Side-chain swaps in a minibinder against ribosomal protein uL24

The target is uL24, a protein of the large ribosomal subunit of Rhodopseudomonas palustris.

Target sequence: MAAKIRKGDKVIVLSGRDKGRTGEVFEVRPDADVALVRGINMIKRHQKQTQTQEGGIISKEAPIHLSNIAIVGKDGKPTRVGFKVLADGKKVRIAKSSGAEIDG

Starting minibinder, 94 residues: HLEAFYTRKIRRALRKLFNALREGRYEDAELILELLAGMAYEAVGHRAAARELVMAHVERYAREEGPLAEENMAFVRRQVRKIFEEVTFYGEPE

The two are predicted to dock like this:
């Protein structure tokens, strides 16, 4: 499960308010079933003012469940991930929709 | 049906939360709590009710599947409080 979506992948959102939008995964927590995707699931966070720091509002990506995103295939559509063993014995990810390698 | 579906999805997220806490993976736990908070707000559309919903499900899971150590439950309470004090959810008035 974790090996299917990795940091750096371009993914498309499958459900919710961002459905159909794409973004680059910049963090994956497979044991938590979540990812952070740039520009997706944006929230505003209000940092409280302290005696030493001025308060403010920041925009950040909130976590999205891994089941709600998919790798973007070459045709711009969501694809499922498979694996292929190369001649040197290395295992690489492929887009099942086309058979194309995702890594590289 | 609908309630059963929400319960199953929430229980899986709670299982991951409790495992993260027991394993000391507090960064994962924070992200899971942020996920749960967003789901709760999406479901009820009201901050106070969403906070209560998150905590009620955490406490229910602890009763049914096994309690957290006191320091981990305190962590959950602090993080949930922090989230609902600091975050503006999508569609929420500022």
């Amino acid at each position: 499960m974790a090996a299917k979506i990795r940091k750096g992948d371009k993914v498309i959102v499958l459900s919710g308010r961002d459905k159909g939008r794409t973004g680059e995964v910049f963090e994956v927590r497979p044991d938590a079933d979540v990812a952070l995707v740039r520009g997706i699931n944006m929230i505003k966070r209000h940092q409280k003012q302290t005696q030493t720091q001025e308060g403010g509002i920041i925009s950040k990506e909130a976590p999205i469940h891994l089941s709600n995103i998919a790798i973007v295939g070459k045709d711009g559509k969501p694809t499922r991930v498979g694996f292929k063993v190369l001649a040197d014995g290395k295992k690489v990810r492929i887009a099942k929709s086309s058979g194309a390698e995702i890594d590289g | 049906h609908l309630e059963a579906f929400y319960t199953r999805k929430i229980r899986r997220a709670l299982r991951k939360l409790f495992n993260a806490l027991r394993e000391g993976r507090y960064e994962d736990a924070e992200l899971i709590l942020e996920l749960l908070a967003g789901m709760a707000y999406e479901a009820v559309g009201h901050r106070a009710a969403a906070r209560e919903l998150v905590m009620a499900h955490v406490e229910r899971y602890a009763r049914e599947e096994g309690p957290l150590a006191e320091e981990n439950m305190a962590f959950v309470r602090r993080q949930v409080r922090k989230i609902f004090e600091e975050v503006t959810f999508y569609g929420e008035p500022e």

The site on the target combines nonpolar side chains (Ala32, Val34, Ile43, Pro63) with many basic ones (Arg17, Arg29, Lys44, Arg45, Lys60) and a polar stretch made of His65, Ser67 and Asn68. The binder's second helix lies across target Ala32, Val34 and Pro63. The end of its fourth helix and the following loop form backbone hydrogen bonds with a target strand at Lys44 and His46.

None of these binders has been made or assayed, so every structure and binding effect here is a prediction. Each round applies one or two swaps to the baseline, the best design so far.

Round 1 swaps binder Glu94 to Trp, at the C-terminus, and predicted affinity falls. The glutamate forms a salt bridge with target Lys44, whereas the tryptophan only rests against that lysine. Binder Glu34 and Val87 also lose their contacts with target Arg45. Aromatic bulk may be a poor substitute at this chain end, though the contacts do not single out a cause. The starting design remains the baseline.

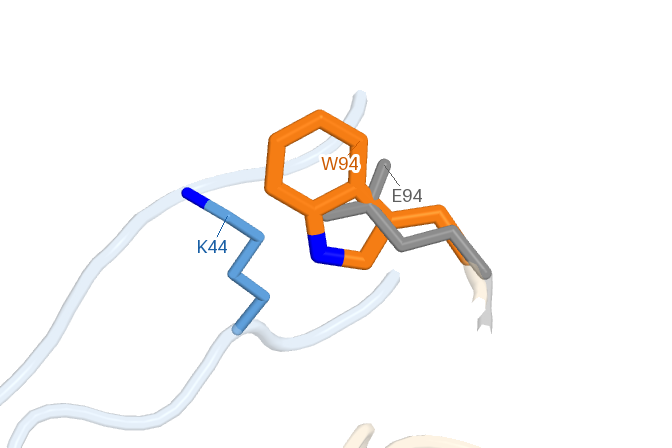
Binder Glu94 to Trp beside target Lys44, with the old side chain in gray, the new one in orange and the target in blue. In every panel, a dashed line is a polar contact in that particular model; the discussion ignores those that don't recur across predictions.

Round 2 swaps binder Glu27 to Lys in the second helix and Glu94 to Gln, and the pair is predicted to bind slightly more tightly. Position 27 trades a salt bridge with target Arg29 for simple contact with it. Position 94 gives up its bridge to target Lys44 and only grazes target Ile57. Losing charge pairs does not explain a gain, and this round cannot separate the swaps. Both enter the baseline.

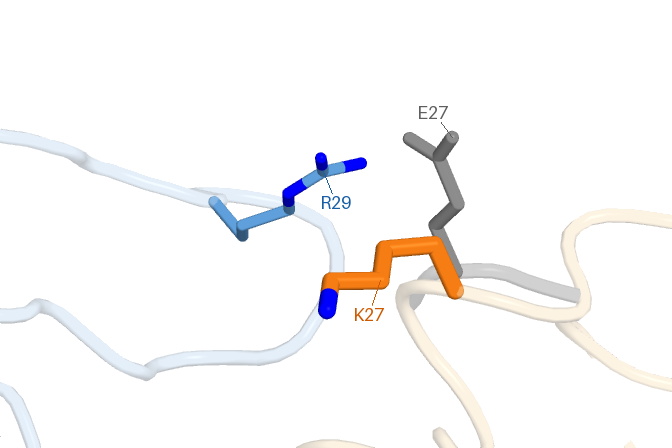
Binder Glu27 to Lys beside target Arg29.

Round 3 changes binder Leu31 to Ala in the second helix, with predicted binding about the same. Leucine sits against target Arg29, Val34 and Pro63, which alanine hardly reaches. Other contacts shift: binder Leu35 leaves target Pro63, while binder Lys16 meets target Asp33 and binder Thr88 leans on target Lys44. These gains may offset the lost nonpolar packing. The baseline keeps Leu31.

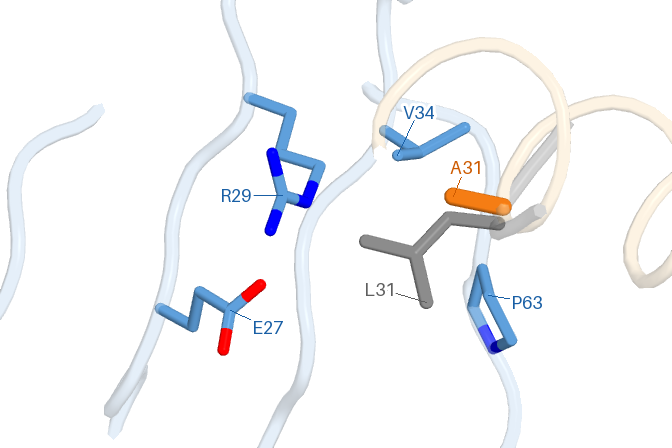
Binder Leu31 to Ala among target Glu27, Arg29, Val34 and Pro63.

Round 4 combines binder Lys9 to Arg in the first helix with Arg77 to Lys in the fourth, and the modelled interaction is essentially unchanged. Lys9 lies along target His65 and hydrogen-bonds to target Ser67 and Asn68, while the arginine only brushes the latter two. Position 77 has no lasting contact with the target in either form. Both swaps conserve charge, and the hydrogen bonds appear dispensable. Neither swap is kept.

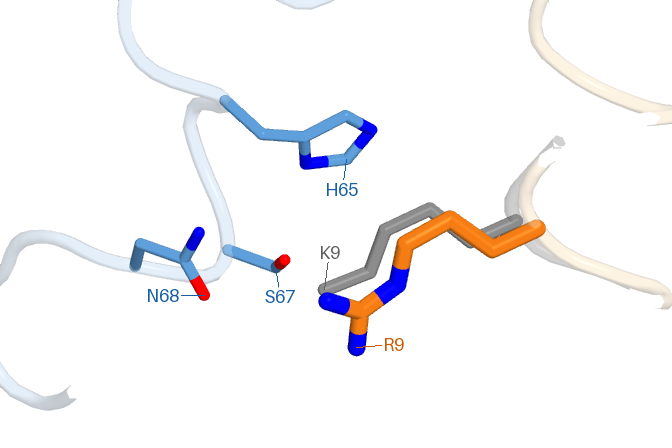
Binder Lys9 to Arg near target His65, Ser67 and Asn68.

Round 5 swaps two binder loop residues, Gly45 to Lys and Tyr90 to Pro, and predicted affinity rises. Position 45 makes no steady contact before or after. Tyr90 rests on target Arg17, and the proline reaches both Arg17 and target Ile43. Its compact ring may fit that surface better and restrain the loop, although the result belongs to the pair. Both swaps are carried forward.

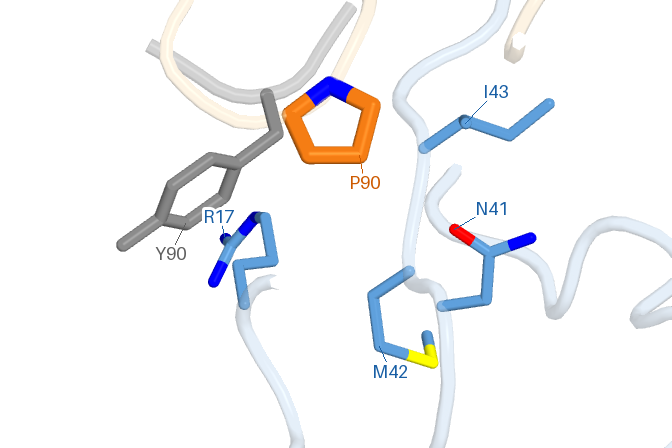
Binder Tyr90 to Pro with target Arg17, Asn41, Met42 and Ile43.

Round 6 takes binder Lys9 to Ser and Glu86 to His, leaving predicted affinity about level. Serine loses the lysine's hydrogen bond to target Asn68. At the end of the fourth helix, His86 gives up the salt bridge to target Arg45 but retains the backbone pairing with target His46. It also adds a hydrogen bond to that residue's backbone and touches target Lys48, which may compensate. The baseline stands.

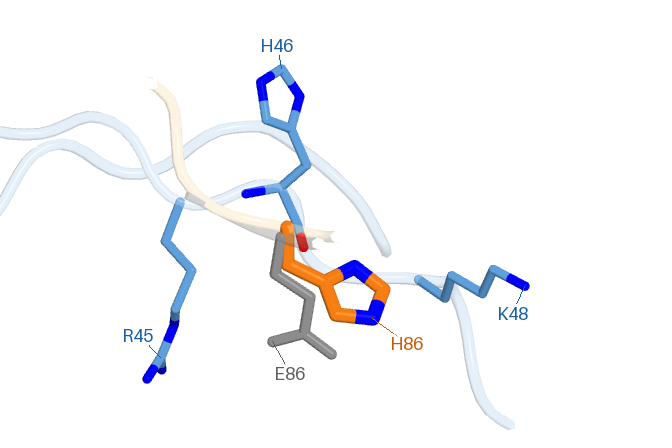
Binder Glu86 to His beside target Arg45, His46 and Lys48.

Round 7 swaps binder Ala13 to Ile in the first helix, and this is predicted to stabilize the complex. Alanine makes no steady contact, whereas the larger, branched isoleucine reaches target His65. Covering that ring with a nonpolar side chain is the likely source of the gain, which comes even though binder Arg12 loses its salt bridge to target Asp33. Ile13 joins the baseline.

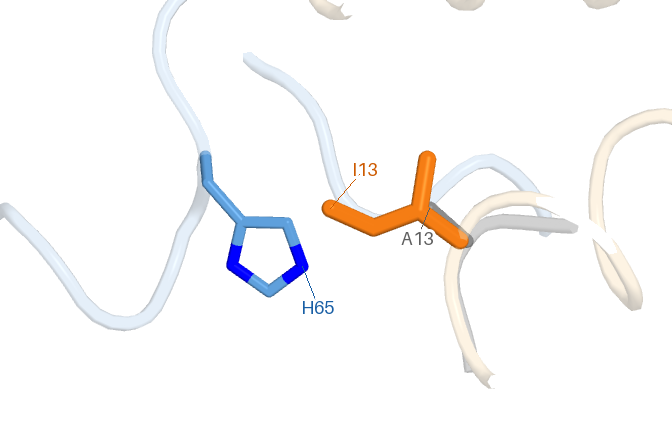
Binder Ala13 to Ile beside target His65.

Round 8 pairs binder Ile32 to Val with Lys45 to Gly, and predicted binding hardly moves. In the second helix, valine touches target Ala32 as isoleucine does, despite being a carbon smaller. Glycine removes a positive charge that, in the current baseline, sits near target Arg17. That Lys45 can go at no evident cost hints that Pro90 matters more in round 5. Neither swap is adopted.

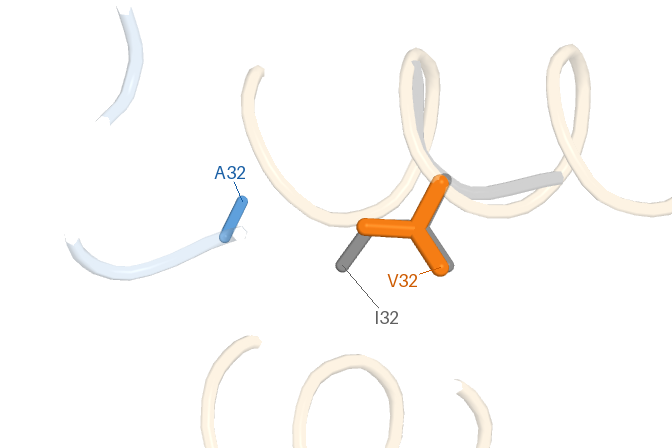
Binder Ile32 to Val next to target Ala32.

Round 9 swaps binder Glu42 to Asn and Pro90 to Trp, and the design is predicted to bind about as tightly as the baseline. Asn42, in the second helix, loses the salt bridge to target Arg17. Trp90 still lies against Arg17 but lacks the proline's backbone hydrogen bond to it and its contact with target Ile43. Binder Lys16 gains a contact with target Asp33, yet it is unclear why the losses cost so little. The baseline is unchanged.

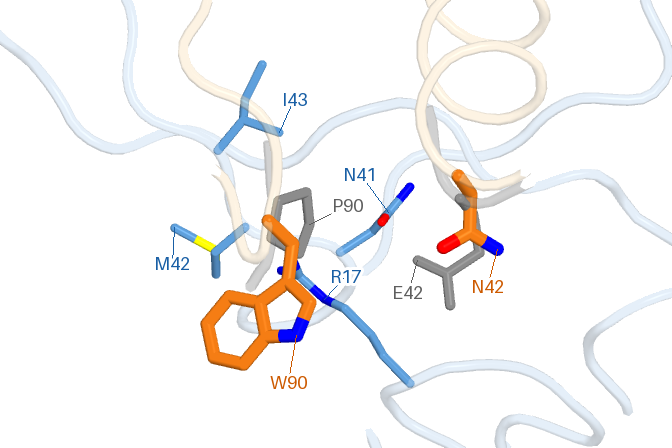
Binder Pro90 to Trp and Glu42 to Asn with target Arg17, Asn41, Met42 and Ile43.

Round 10 changes binder Ile83 to Tyr and Glu86 to Asp, both in the fourth helix, and the modelled interaction holds steady. Ile83 only skims target Arg45, while tyrosine settles against target Ile43. The shorter aspartate keeps the backbone bond to target His46 but loses both the packing there and the salt bridge to Arg45. Gain and loss may cancel, and neither swap is retained.

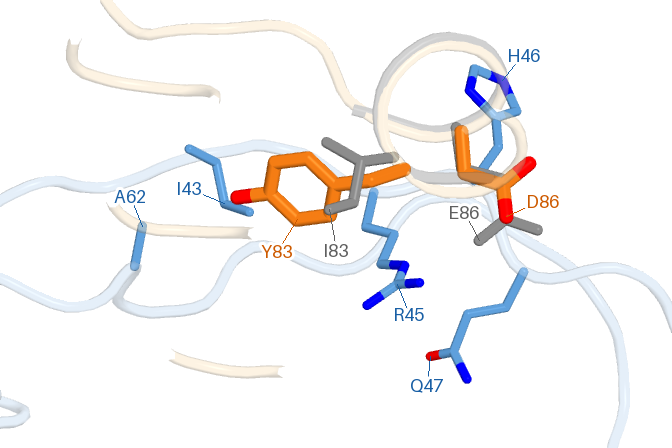
Binder Glu86 to Asp and Ile83 to Tyr among target Ile43, Arg45, His46, Gln47 and Ala62.

Round 11 swaps binder Pro90 to Trp alone, and predicted binding is weaker. Tryptophan again touches target Arg17 without the backbone hydrogen bond or the contact with target Ile43. Binder Glu34 and Val87 come away from target Arg45, while binder Glu85 gains a salt bridge to target Lys48. Proline seems to suit this loop better than a large aromatic, although round 9 suggests that the penalty depends on the residue at binder position 42. Pro90 stays.

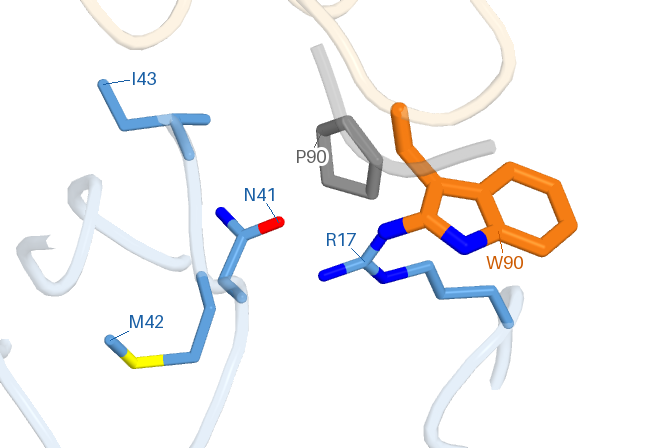
Binder Pro90 to Trp near target Arg17, Asn41, Met42 and Ile43.

Round 12 combines binder Lys9 to Arg with Ile32 to Val, with no appreciable change in predicted affinity. This time the arginine keeps the hydrogen bonds to target Ser67 and Asn68, though not the contact with target His65. Valine again meets target Ala32. Both conservative swaps appear tolerated, in line with rounds 4 and 8, and neither is carried forward.

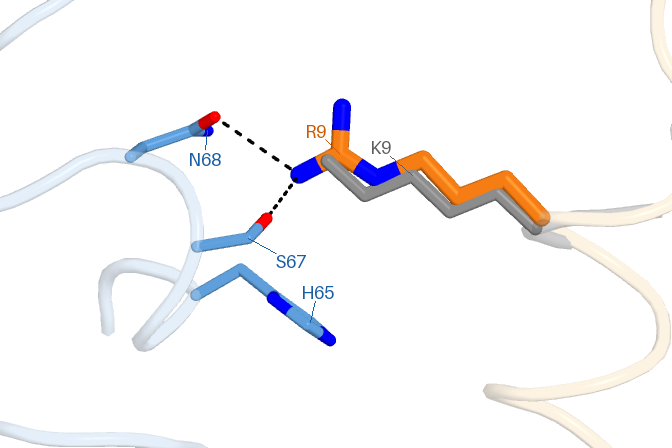
Binder Lys9 to Arg with target His65, Ser67 and Asn68.

Round 13 swaps binder Lys9 to Glu and Lys45 to Gly, and the predicted stability of the complex is about the same. Glutamate trades the lysine's contacts with target His65, Ser67 and Asn68 for a faint touch on Ser67. Glycine removes the like charge near target Arg17, and binder Pro90 slips off target Ile43. Either relief of that repulsion balances the losses, or those contacts contribute little. The baseline keeps both lysines.

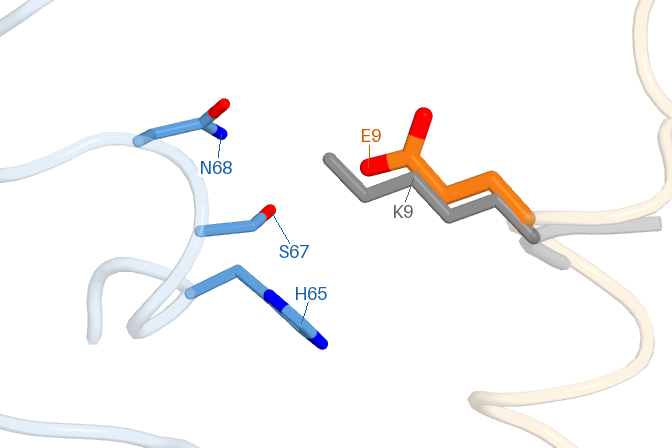
Binder Lys9 to Glu near target His65, Ser67 and Asn68.

Round 14 changes binder Arg25 to Glu, in the loop before the second helix, and predicted binding stays level. The arginine only brushes target Asp31 and the glutamate has no steady contact, as suits a peripheral position. Binder Glu34 and Val87 lose their contacts with target Arg45 here too, so that loss alone is unlikely to explain rounds 1 and 11. Arg25 remains.

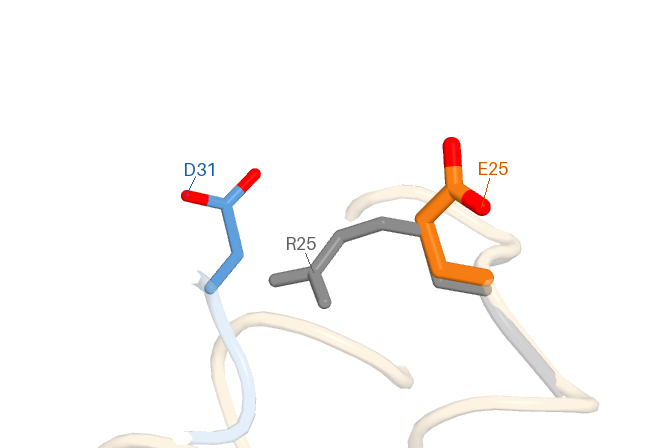
Binder Arg25 to Glu near target Asp31.

Round 15 swaps binder Lys27 to Glu, and the modelled interaction is about as strong as before. Glutamate restores the salt bridge to target Arg29 where lysine merely touches it. The bridge seems worth little, perhaps because pairing charges costs them some of their contact with water. This points tentatively to Gln94 as the source of the slight gain in round 2. The baseline keeps Lys27.

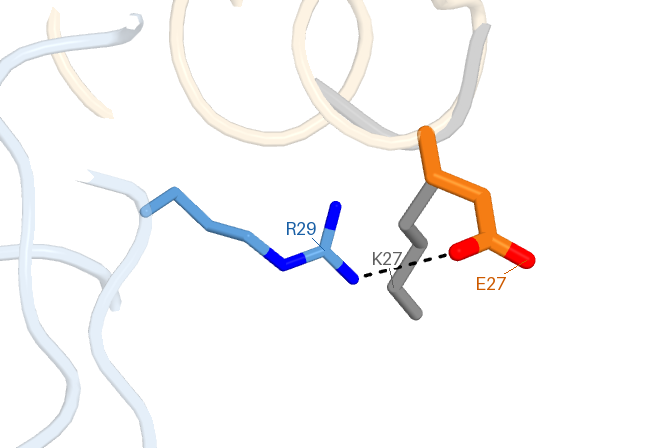
Binder Lys27 to Glu beside target Arg29.

The best design overall is the baseline set in round 7, carrying Ala13 to Ile, Glu27 to Lys, Gly45 to Lys, Tyr90 to Pro and Glu94 to Gln. It is predicted to bind far more tightly than the start, and its interface is modelled with confidence.

Final sequence: HLEAFYTRKIRRILRKLFNALREGRYKDAELILELLAGMAYEAVKHRAAARELVMAHVERYAREEGPLAEENMAFVRRQVRKIFEEVTFPGEPQ

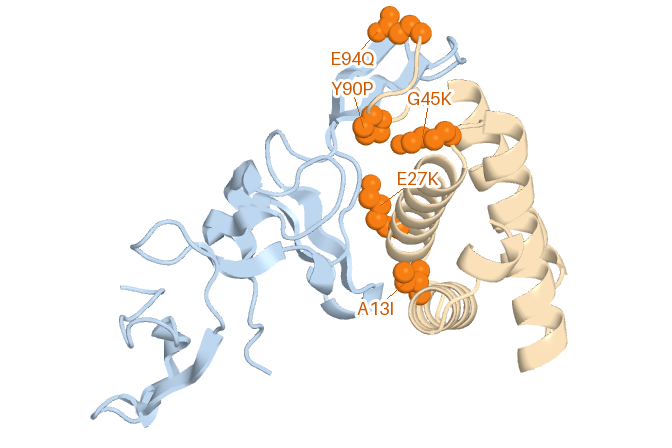
The whole final complex, with the target in pale blue, the binder in pale orange and the side chains that differ from the start as orange spheres.

Against this target, the predictions favor a nonpolar side chain such as isoleucine at binder position 13, large enough to reach target His65, and proline at position 90, against target Arg17 and Ile43. Single swaps support both choices. Glutamine at binder position 94 has weaker support.

The rest of the modelled interface rests largely on binder Leu31, Ile32 and Leu35 over the target surface around Ala32, Val34 and Pro63, and on backbone bonds from binder Glu86 and Thr88 to target His46 and Lys44. Acidic binder residues Asp28, Glu34, Glu42 and Glu86 pair with the target's basic side chains, though none is varied alone. Smaller nonpolar residues are tolerated at binder positions 31 and 32, and positions 9, 25 and 27 accept either charge in the combinations tried. The predictions argue against introducing tryptophan on its own at binder position 90 or 94, and against assuming that an extra salt bridge will strengthen binding.